# Reading a DksA Minibinder, Swap by Swap

DksA is a bacterial transcription factor that binds RNA polymerase. Our starting binder is a 65-residue miniprotein with two helices.

Target sequence: MSRQATKDDSLLGGFTPYQQGKKEDYMSADMQSHFTAILNDWKNQLMQEVDRTKTHLSEDASNFADPSDRATQEEEFSLELRTRDRERKLIKKIEKTVQLIDDGDYGYCEACGIEIGVRRLEARPTATLCIDCKTLAEIKEKQLGN

Starting binder: PEEELTEEEARRAFLASIRFNLIFLDAVENGELGGISEAEADAIADARTEEAREIWRRYLERRRQ

In silico complex, binder last:
């Protein structure tokens, strides 16, 4: 029941909530693999969307169309580029998170060192703060930043 | 209550909740979704993932029968 499900996860097109064993240490190899697989799967999908935009723009640079079609295409491409910028930012955040897993630092709050917890990490795999420290940081930002 | 839930559907619900939360929370943090505080957004994201966990739990319980 422990760590044999990586092939099943890939073939089924989804992932399951992690079931921590009663004697399993926090951030065991199995738990780290669970989050790495989720993060890498999503990163790969985001990268495919970004690459498709680059190819699409390159091909359209050689495409000749009438002016009204061009204006509509330019509006659609502007929206797609803004979406792709968000996706690039998310990819970088995912890469930093995977690096934390590789470094052995993932799953512990950067401010206070307690376990973030599997439930919070499954809702927010890129989280680096526990809920209390995140709340405090947001309060401080509002007090200091305007 | 439907008994037609497949394993693939339950697995997709979990992954989809995670993907949605990452995009949704990022949009709130960037101020792109008016009318939602970060605390409200956190609660919505938690609820979404808990719903996906419940879907998986129900699938496992049905399979056990």
């Amino acid at each position: 029941m422990s760590r044999q499900a990586t092939k099943d996860d890939s073939l089924l097109g989804g992932f399951t909530p992690y079931q921590q064993g009663k004697k399993e240490d926090y951030m065991s190899a199995d738990m780290q693999s669970h989050f790495t697989a989720i993060l890498n799967d999503w990163k790969n999908q985001l990268m495919q969307e970004v690459d498709r935009t680059k190819t699409h723009l390159s091909e359209d640079a050689s495409n000749f169309a009438d002016p009204s079609d061009r204006a509509t295409q330019e509006e659609e491409f502007s929206l797609e580029l803004r979406t792709r910028d968000r996706e690039r930012k998310l990819i970088k955040k995912i890469e930093k998170t995977v690096q934390l897993i590789d470094d052995g630092d993932y799953g512990y709050c950067e401010a206070c060192g307690i376990e973030i917890g599997v439930r919070r990490l499954e809702a927010r795999p890129t989280a680096t703060l526990c809920i209390d420290c995140k709340t405090l940081a947001e309060i401080k930002e509002k007090q200091l930043g305007n | 209550p439907e008994e037609e839930l497949t394993e693939e559907e339950a697995r997709r619900a979990f992954l989809a909740s995670i993907r949605f939360n990452l995009i949704f929370l990022d949009a709130v943090e960037n101020g792109e979704l008016g009318g939602i505080s970060e605390a409200e957004a956190d609660a919505i994201a938690d609820a979404r993932t808990e719903e996906a966990r419940e879907i998986w739990r129900r699938y496992l319980e049905r399979r056990r029968q």

The site on DksA includes a loop from Gly14 to Pro17, a helical surface around Trp42, and a charged stretch from Arg119 to Arg124, with Arg86 and Glu138 also in reach. Every structure and binding effect here is a computational prediction, not a measurement. Each mutant is compared with the baseline, the best binder so far.

## F14W + L22M

Problem: In the binder's first helix, Phe14 rests against DksA's Phe15, Thr16, Pro17 and Glu122, while Leu22 meets its Trp42 and Pro125. What do a larger ring and a more flexible chain do?

Solution: Predicted binding is stronger, and this mutant becomes the baseline. Both positions keep their partners, and Trp14 adds a hydrogen bond to the target's Thr16 backbone, which phenylalanine's ring cannot make. The binder also shifts, reaching DksA's Pro67, Ala71 and Thr72. Neither swap can be credited alone.

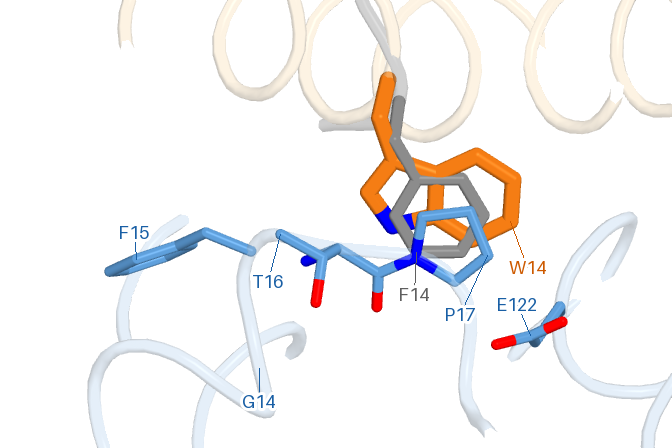
F14W near target Phe15, Thr16, Pro17 and Glu122, with the old binder laid onto the new pose (old side chain gray, new orange, target residues blue). Throughout, dashed lines are the polar contacts of just the one model drawn; only those that persist from model to model count as bonds in the text.

## R53F

Problem: Arg53, in the binder's second helix, touches DksA's Pro17 and forms a salt bridge with its Glu122, but sits near the like-charged target Arg119. Does a neutral ring fit?

Solution: The mutant is far less likely to bind, by the model. Phe53 contacts DksA's Pro17 and Arg119, but the salt bridge is gone and the binder moves. The damage may lie in that rearrangement more than in the lost charge itself.

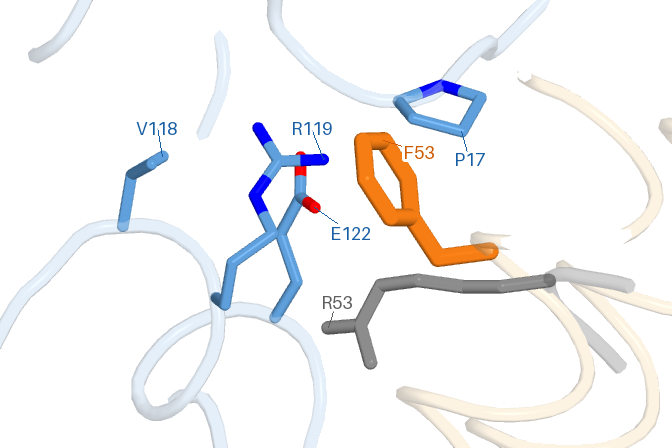
R53F with target Pro17, Arg119 and Glu122.

## L15N

Problem: The binder's Leu15 lies against Phe15 in the target loop. Can a polar amide do that job?

Solution: The swap is predicted to be harmful. Asn15 touches DksA's Gly14 and Phe15 and hydrogen-bonds to the latter's backbone, while the binder's Trp14, Ala16 and Ile23 lose contacts. The local gain leaves the outcome unexplained.

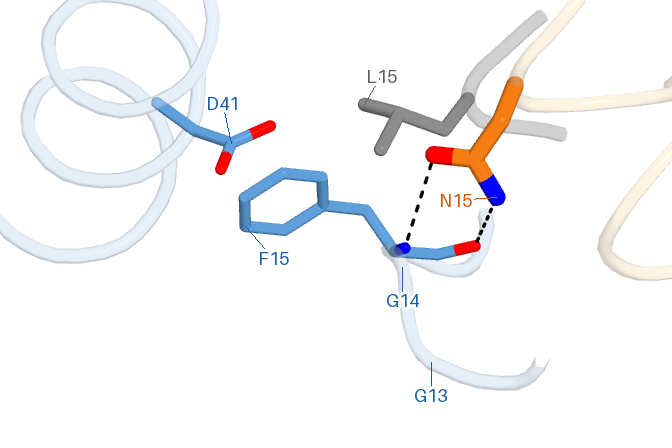
L15N beside target Gly14 and Phe15.

## D46L

Problem: Asp46, in the binder's second helix, forms a salt bridge with DksA's Arg124. What happens when a hydrophobic side chain replaces it?

Solution: The model rates this mutant more likely to bind, so Leu46 joins the baseline. It nestles against the target's Arg119 and Ala123. Alanine's methyl group and arginine's carbon stem probably offer a good nonpolar surface, and the binder's Asp42 is still available to pair with DksA's Arg124.

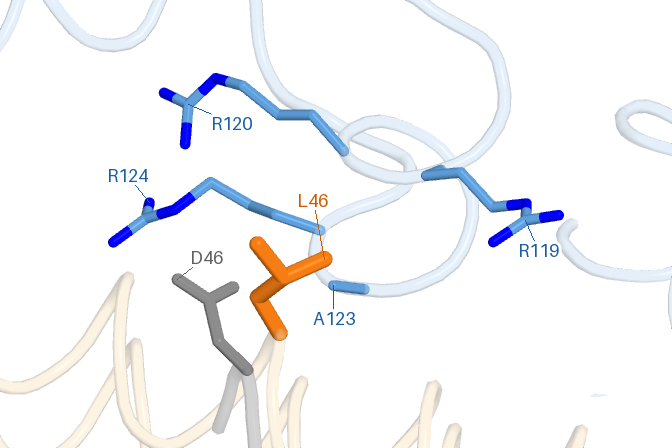
D46L among target Arg119, Arg120, Ala123 and Arg124.

## E29P + E38D

Problem: The binder's Glu29 pairs with DksA's Lys93, and its Glu38 pairs with target Lys134. How do a proline and a shorter acid compare?

Solution: Binding is predicted to weaken. Asp38 keeps the bridge to DksA's Lys134 and adds one to its Arg124, but Pro29 has no lasting partner. Proline removes a charge and can disrupt a helix, making it the likelier culprit, though the pair cannot prove that.

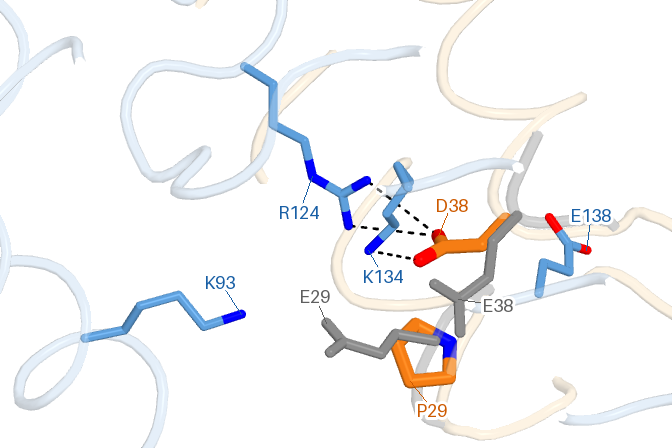
E38D and E29P with target Lys93, Arg124, Lys134 and Glu138.

## L25A

Problem: Leu25, in the binder's first helix, leans on DksA's Arg124. Is a methyl group enough?

Solution: Predicted binding drops sharply. Ala25 still touches that arginine, but presumably covers much less of it. Leucine may also help brace the binder's own helices.

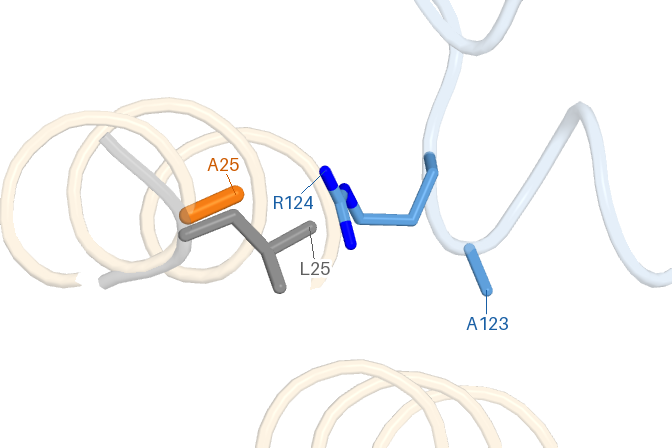
L25A next to target Ala123 and Arg124.

## A16L

Problem: The binder's Ala16 sits against DksA's Ala71 and Glu74. What does extra bulk do here?

Solution: The swap is predicted to be harmless, and the baseline stays. Leu16 finds no consistent partner, and the binder's Leu5 and Arg12 let go of the target's Pro67, Ala71 and Thr72. That patch seems to contribute little.

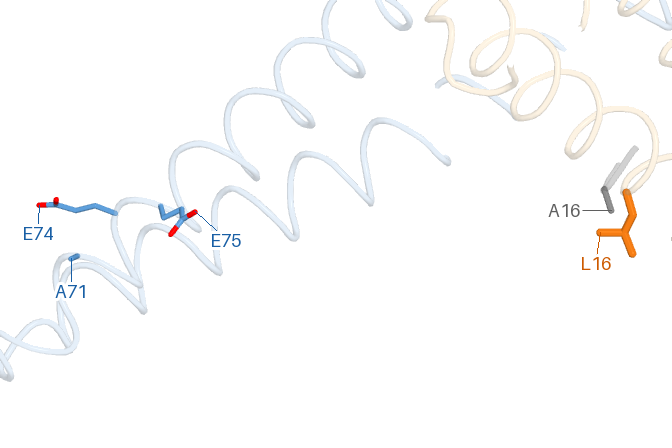
A16L with target Ala71, Glu74 and Glu75.

## N21F

Problem: Asn21, in the binder's first helix, hydrogen-bonds to the backbone of DksA's Ala123. Can an aromatic ring take its place?

Solution: The model finds this mutant much less likely to bind. Phe21 only grazes the target's Glu74 and Ala123, and the binder's Asp26 loses its salt bridge to target Arg86. The ring cannot replace the hydrogen bond, and its bulk probably unsettles neighboring contacts.

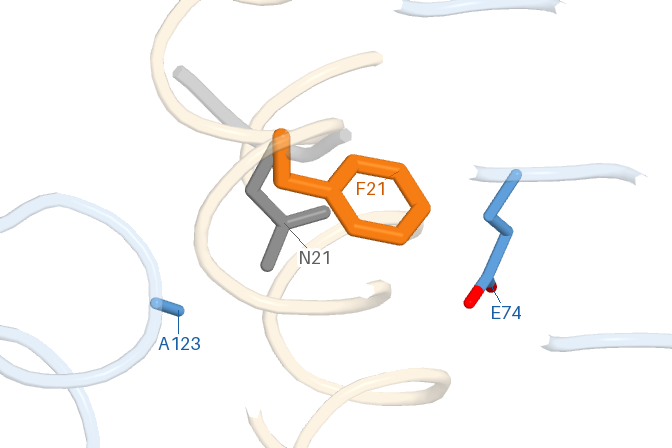
N21F near target Glu74 and Ala123.

## R48Y + W56V

Problem: In the binder's second helix, Arg48 pairs with DksA's Glu74 and lies near its Arg70, while Trp56 covers target Thr16 and Pro17. How do tyrosine and valine fare?

Solution: Together they are predicted to be very harmful. Tyr48 makes no stable contact, Val56 reaches only the target's Pro17, and the binder shifts. The lost salt bridge, the lost aromatic surface, or both could be responsible.

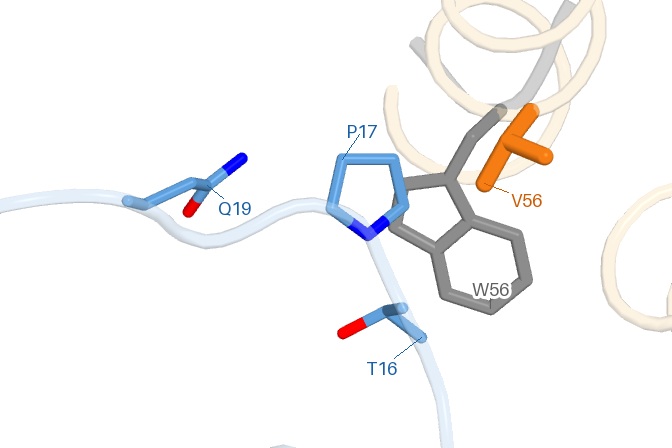
W56V beside target Thr16, Pro17 and Gln19.

## S17D + E38G

Problem: The binder's Ser17 hydrogen-bonds to DksA's Arg70 and Glu74. Its Glu38 pairs with target Lys134 and bonds through the backbone to target Glu138. What follows from adding one acid and removing another?

Solution: Predicted binding is much weaker. Asp17 holds no partner, perhaps repelled by DksA's Glu74. Gly38 keeps only the backbone bond and may loosen the start of its helix. Their shares of the damage are unknown.

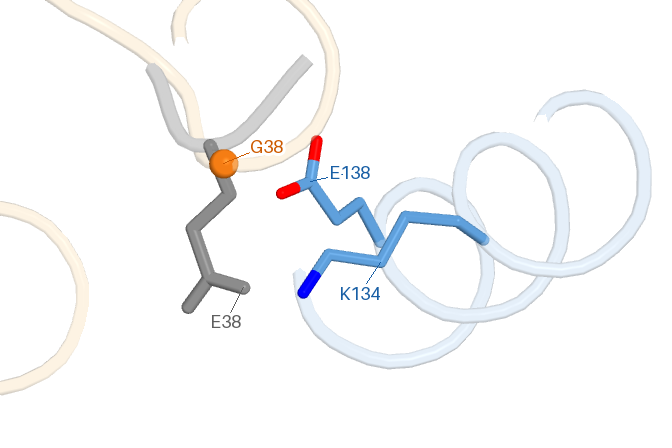
E38G with target Lys134 and Glu138.

## E32K

Problem: Glu32, in the loop between the binder's helices, forms a salt bridge with DksA's Arg86. Does the sign of its charge matter?

Solution: By the model, the mutant is less likely to bind. Lys32 sits near the target's Arg82 and Arg86, so attraction has probably turned into repulsion.

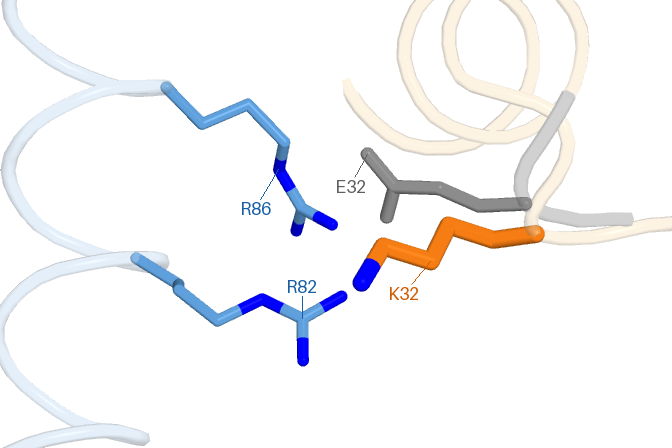
E32K near target Arg82 and Arg86.

## A52S

Problem: Ala52, in the binder's second helix, just brushes DksA's Arg70. What does a hydroxyl change?

Solution: Predicted binding is essentially unchanged, and Ala52 stays. Ser52 has no regular partner, which suggests a position at the fringe of the interface.

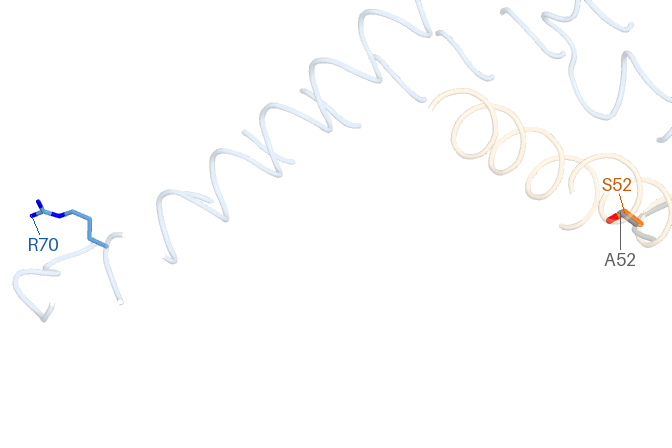
A52S with target Arg70.

## L15N on the Leu46 baseline

Problem: The binder's Leu15 still rests on DksA's Phe15, but the baseline now carries D46L. How does asparagine do in this setting?

Solution: This time the swap is predicted to be helpful, and Asn15 enters the baseline. As before, it touches the target's Gly14 and hydrogen-bonds to the Phe15 backbone. Now, though, the binder's Trp14 keeps its hold on that phenylalanine, and its Asn30 meets target Arg86. An amide plausibly suits exposed loop backbone, but the same local contacts accompany both outcomes, so they cannot explain the reversal.

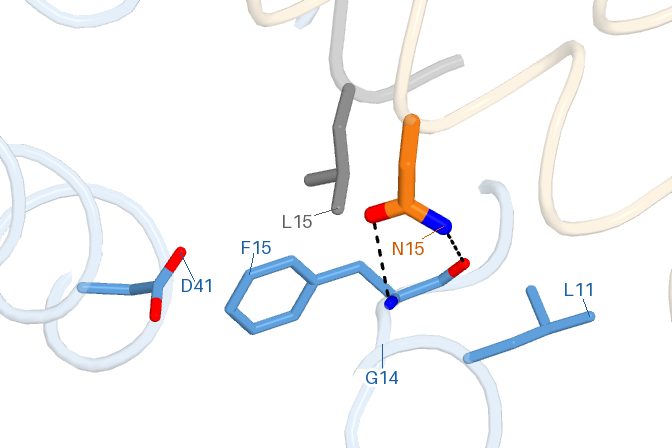
L15N with target Leu11, Gly14 and Phe15.

## R53F on the Asn15 and Leu46 baseline

Problem: The binder's Arg53 lies along DksA's Pro17 and Arg119 and pairs with its Glu122. What does phenylalanine do with D46L and L15N in place?

Solution: The prediction hardly moves, and Arg53 stays. Phe53 again contacts the target's Pro17 and Arg119 and gives up the salt bridge, but now the binder holds its position. That bridge appears dispensable when the rest of the interface stays seated.

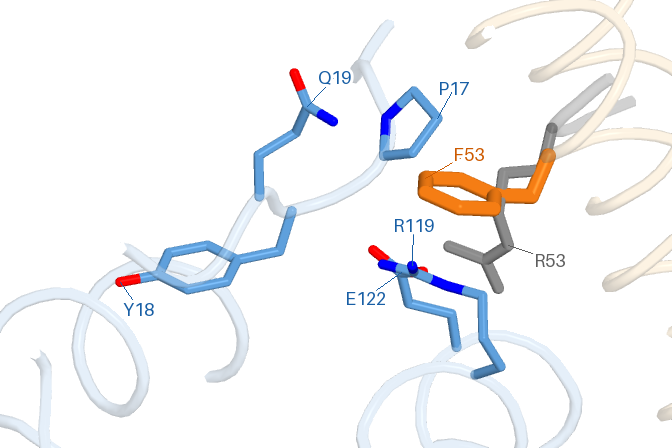
R53F among target Pro17, Tyr18, Arg119 and Glu122.

## E38I

Problem: Glu38, at the start of the binder's second helix, lies along DksA's Lys134 and pairs with its charge. Can nonpolar contact serve instead?

Solution: The model predicts weaker binding. Ile38 touches the target's Lys134 and Glu138 and keeps the backbone bond, but the salt bridge goes, as does the hydrogen bond from binder Ser37 to target Glu138. An acid seems to suit this spot, although the earlier mutant with Asp38 and Pro29 shows that keeping one is no guarantee.

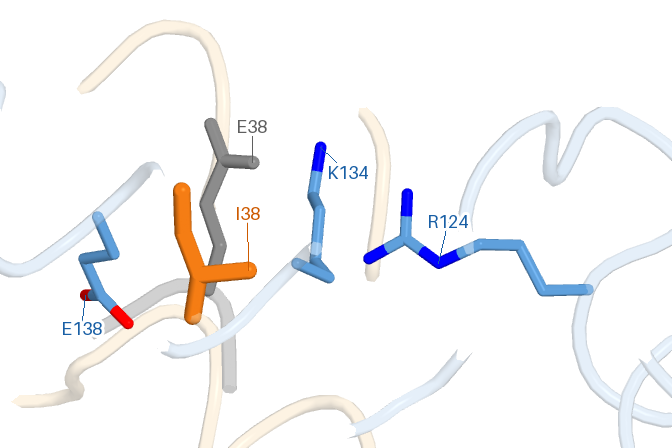
E38I near target Arg124, Lys134 and Glu138.

## N30R + T49I

Problem: The binder's Asn30 touches DksA's Arg86, and its Thr49 touches target Ala123. What do arginine and isoleucine bring?

Solution: The pair is predicted to be harmful. Ile49 keeps the same partner. Arg30 hydrogen-bonds to the backbone of DksA's Arg86, but brings positive charge close to that residue and target Lys89. Repulsion is a plausible cause, though neither swap is tested alone.

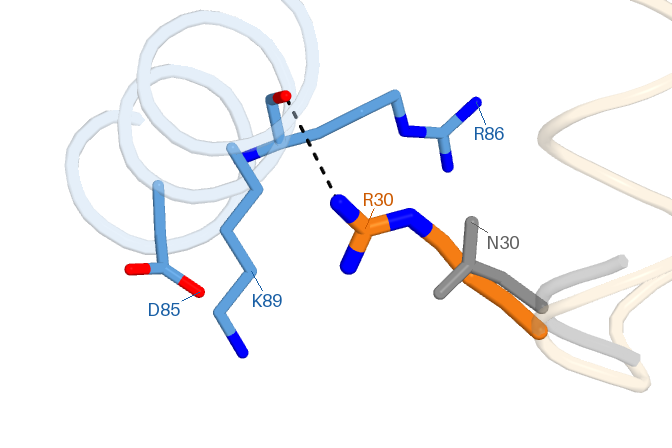
N30R with target Asp85, Arg86 and Lys89.

## E8M + S37Q

Problem: The binder's Glu8 has no fixed target partner, while Ser37, in its loop, hydrogen-bonds to DksA's Glu138. Do methionine and glutamine fit?

Solution: This mutant is far less likely to bind, by the model, which cannot place it on the target with confidence. No new contacts can be trusted. Serine often caps the start of a helix, so losing Ser37 might matter, but that is conjecture.

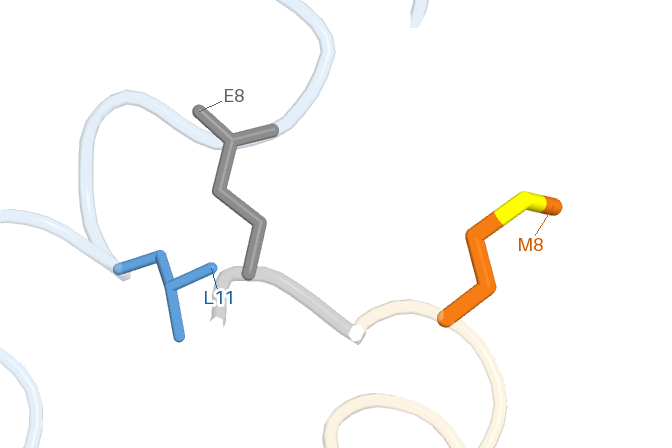
E8M near target Leu11, with the mutant laid onto the earlier design's pose.

## R11G

Problem: Arg11, in the binder's first helix, touches DksA's Gly14 and Thr16 and hydrogen-bonds to that glycine's backbone. What if the side chain goes?

Solution: The swap is predicted to be neutral, leaving the baseline as it is. Gly11 only skims the target's Phe15. The binder's Trp14, Asn15 and Trp56 may hold this loop well enough without arginine.

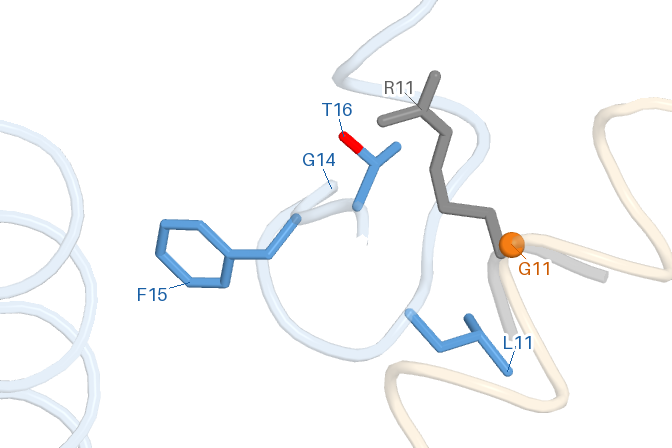
R11G beside target Gly14, Phe15 and Thr16.

## The final design

The best binder carries F14W + L15N + L22M + D46L. It is far more likely to bind than the starting design, by the model, and its predicted interface is a confident one.

Final binder: PEEELTEEEARRAWNASIRFNMIFLDAVENGELGGISEAEADAIALARTEEAREIWRRYLERRRQ

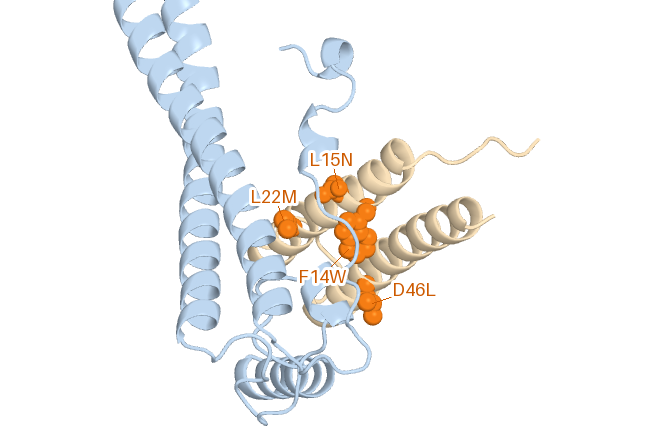
The whole final complex, with the target pale blue, the binder pale orange and side chains that differ from the start as orange spheres.

## What DksA wants from a binder

Around DksA's Ala123 and Arg124, the predictions favor a small hydrogen-bonding side chain at binder position 21, and leucines at 25 and 46. Asn21 and Leu25 have the clearest support, since replacing either alone is predicted to be very harmful.

Against the target's Gly14 to Pro17 loop, the favored design places Trp14 and Trp56, with Met22 nearby on DksA's Trp42. The evidence for these comes only from paired swaps. The binder's Asn15 is favored only once Leu46 is present.

The target's positive residues are best met with acids in these models: binder Asp26 and Glu32 for Arg86, Glu29 for Lys93, Glu38 for Lys134, Asp42 for Arg124 and Glu50 for Arg119. Binder positions 11, 16 and 52 look tolerant, while 53 depends on its background.

The predictions argue against positive charge facing DksA's Arg86, and against a bulky ring at binder position 21, a trimmed side chain at 25, or loss of the acid at 38.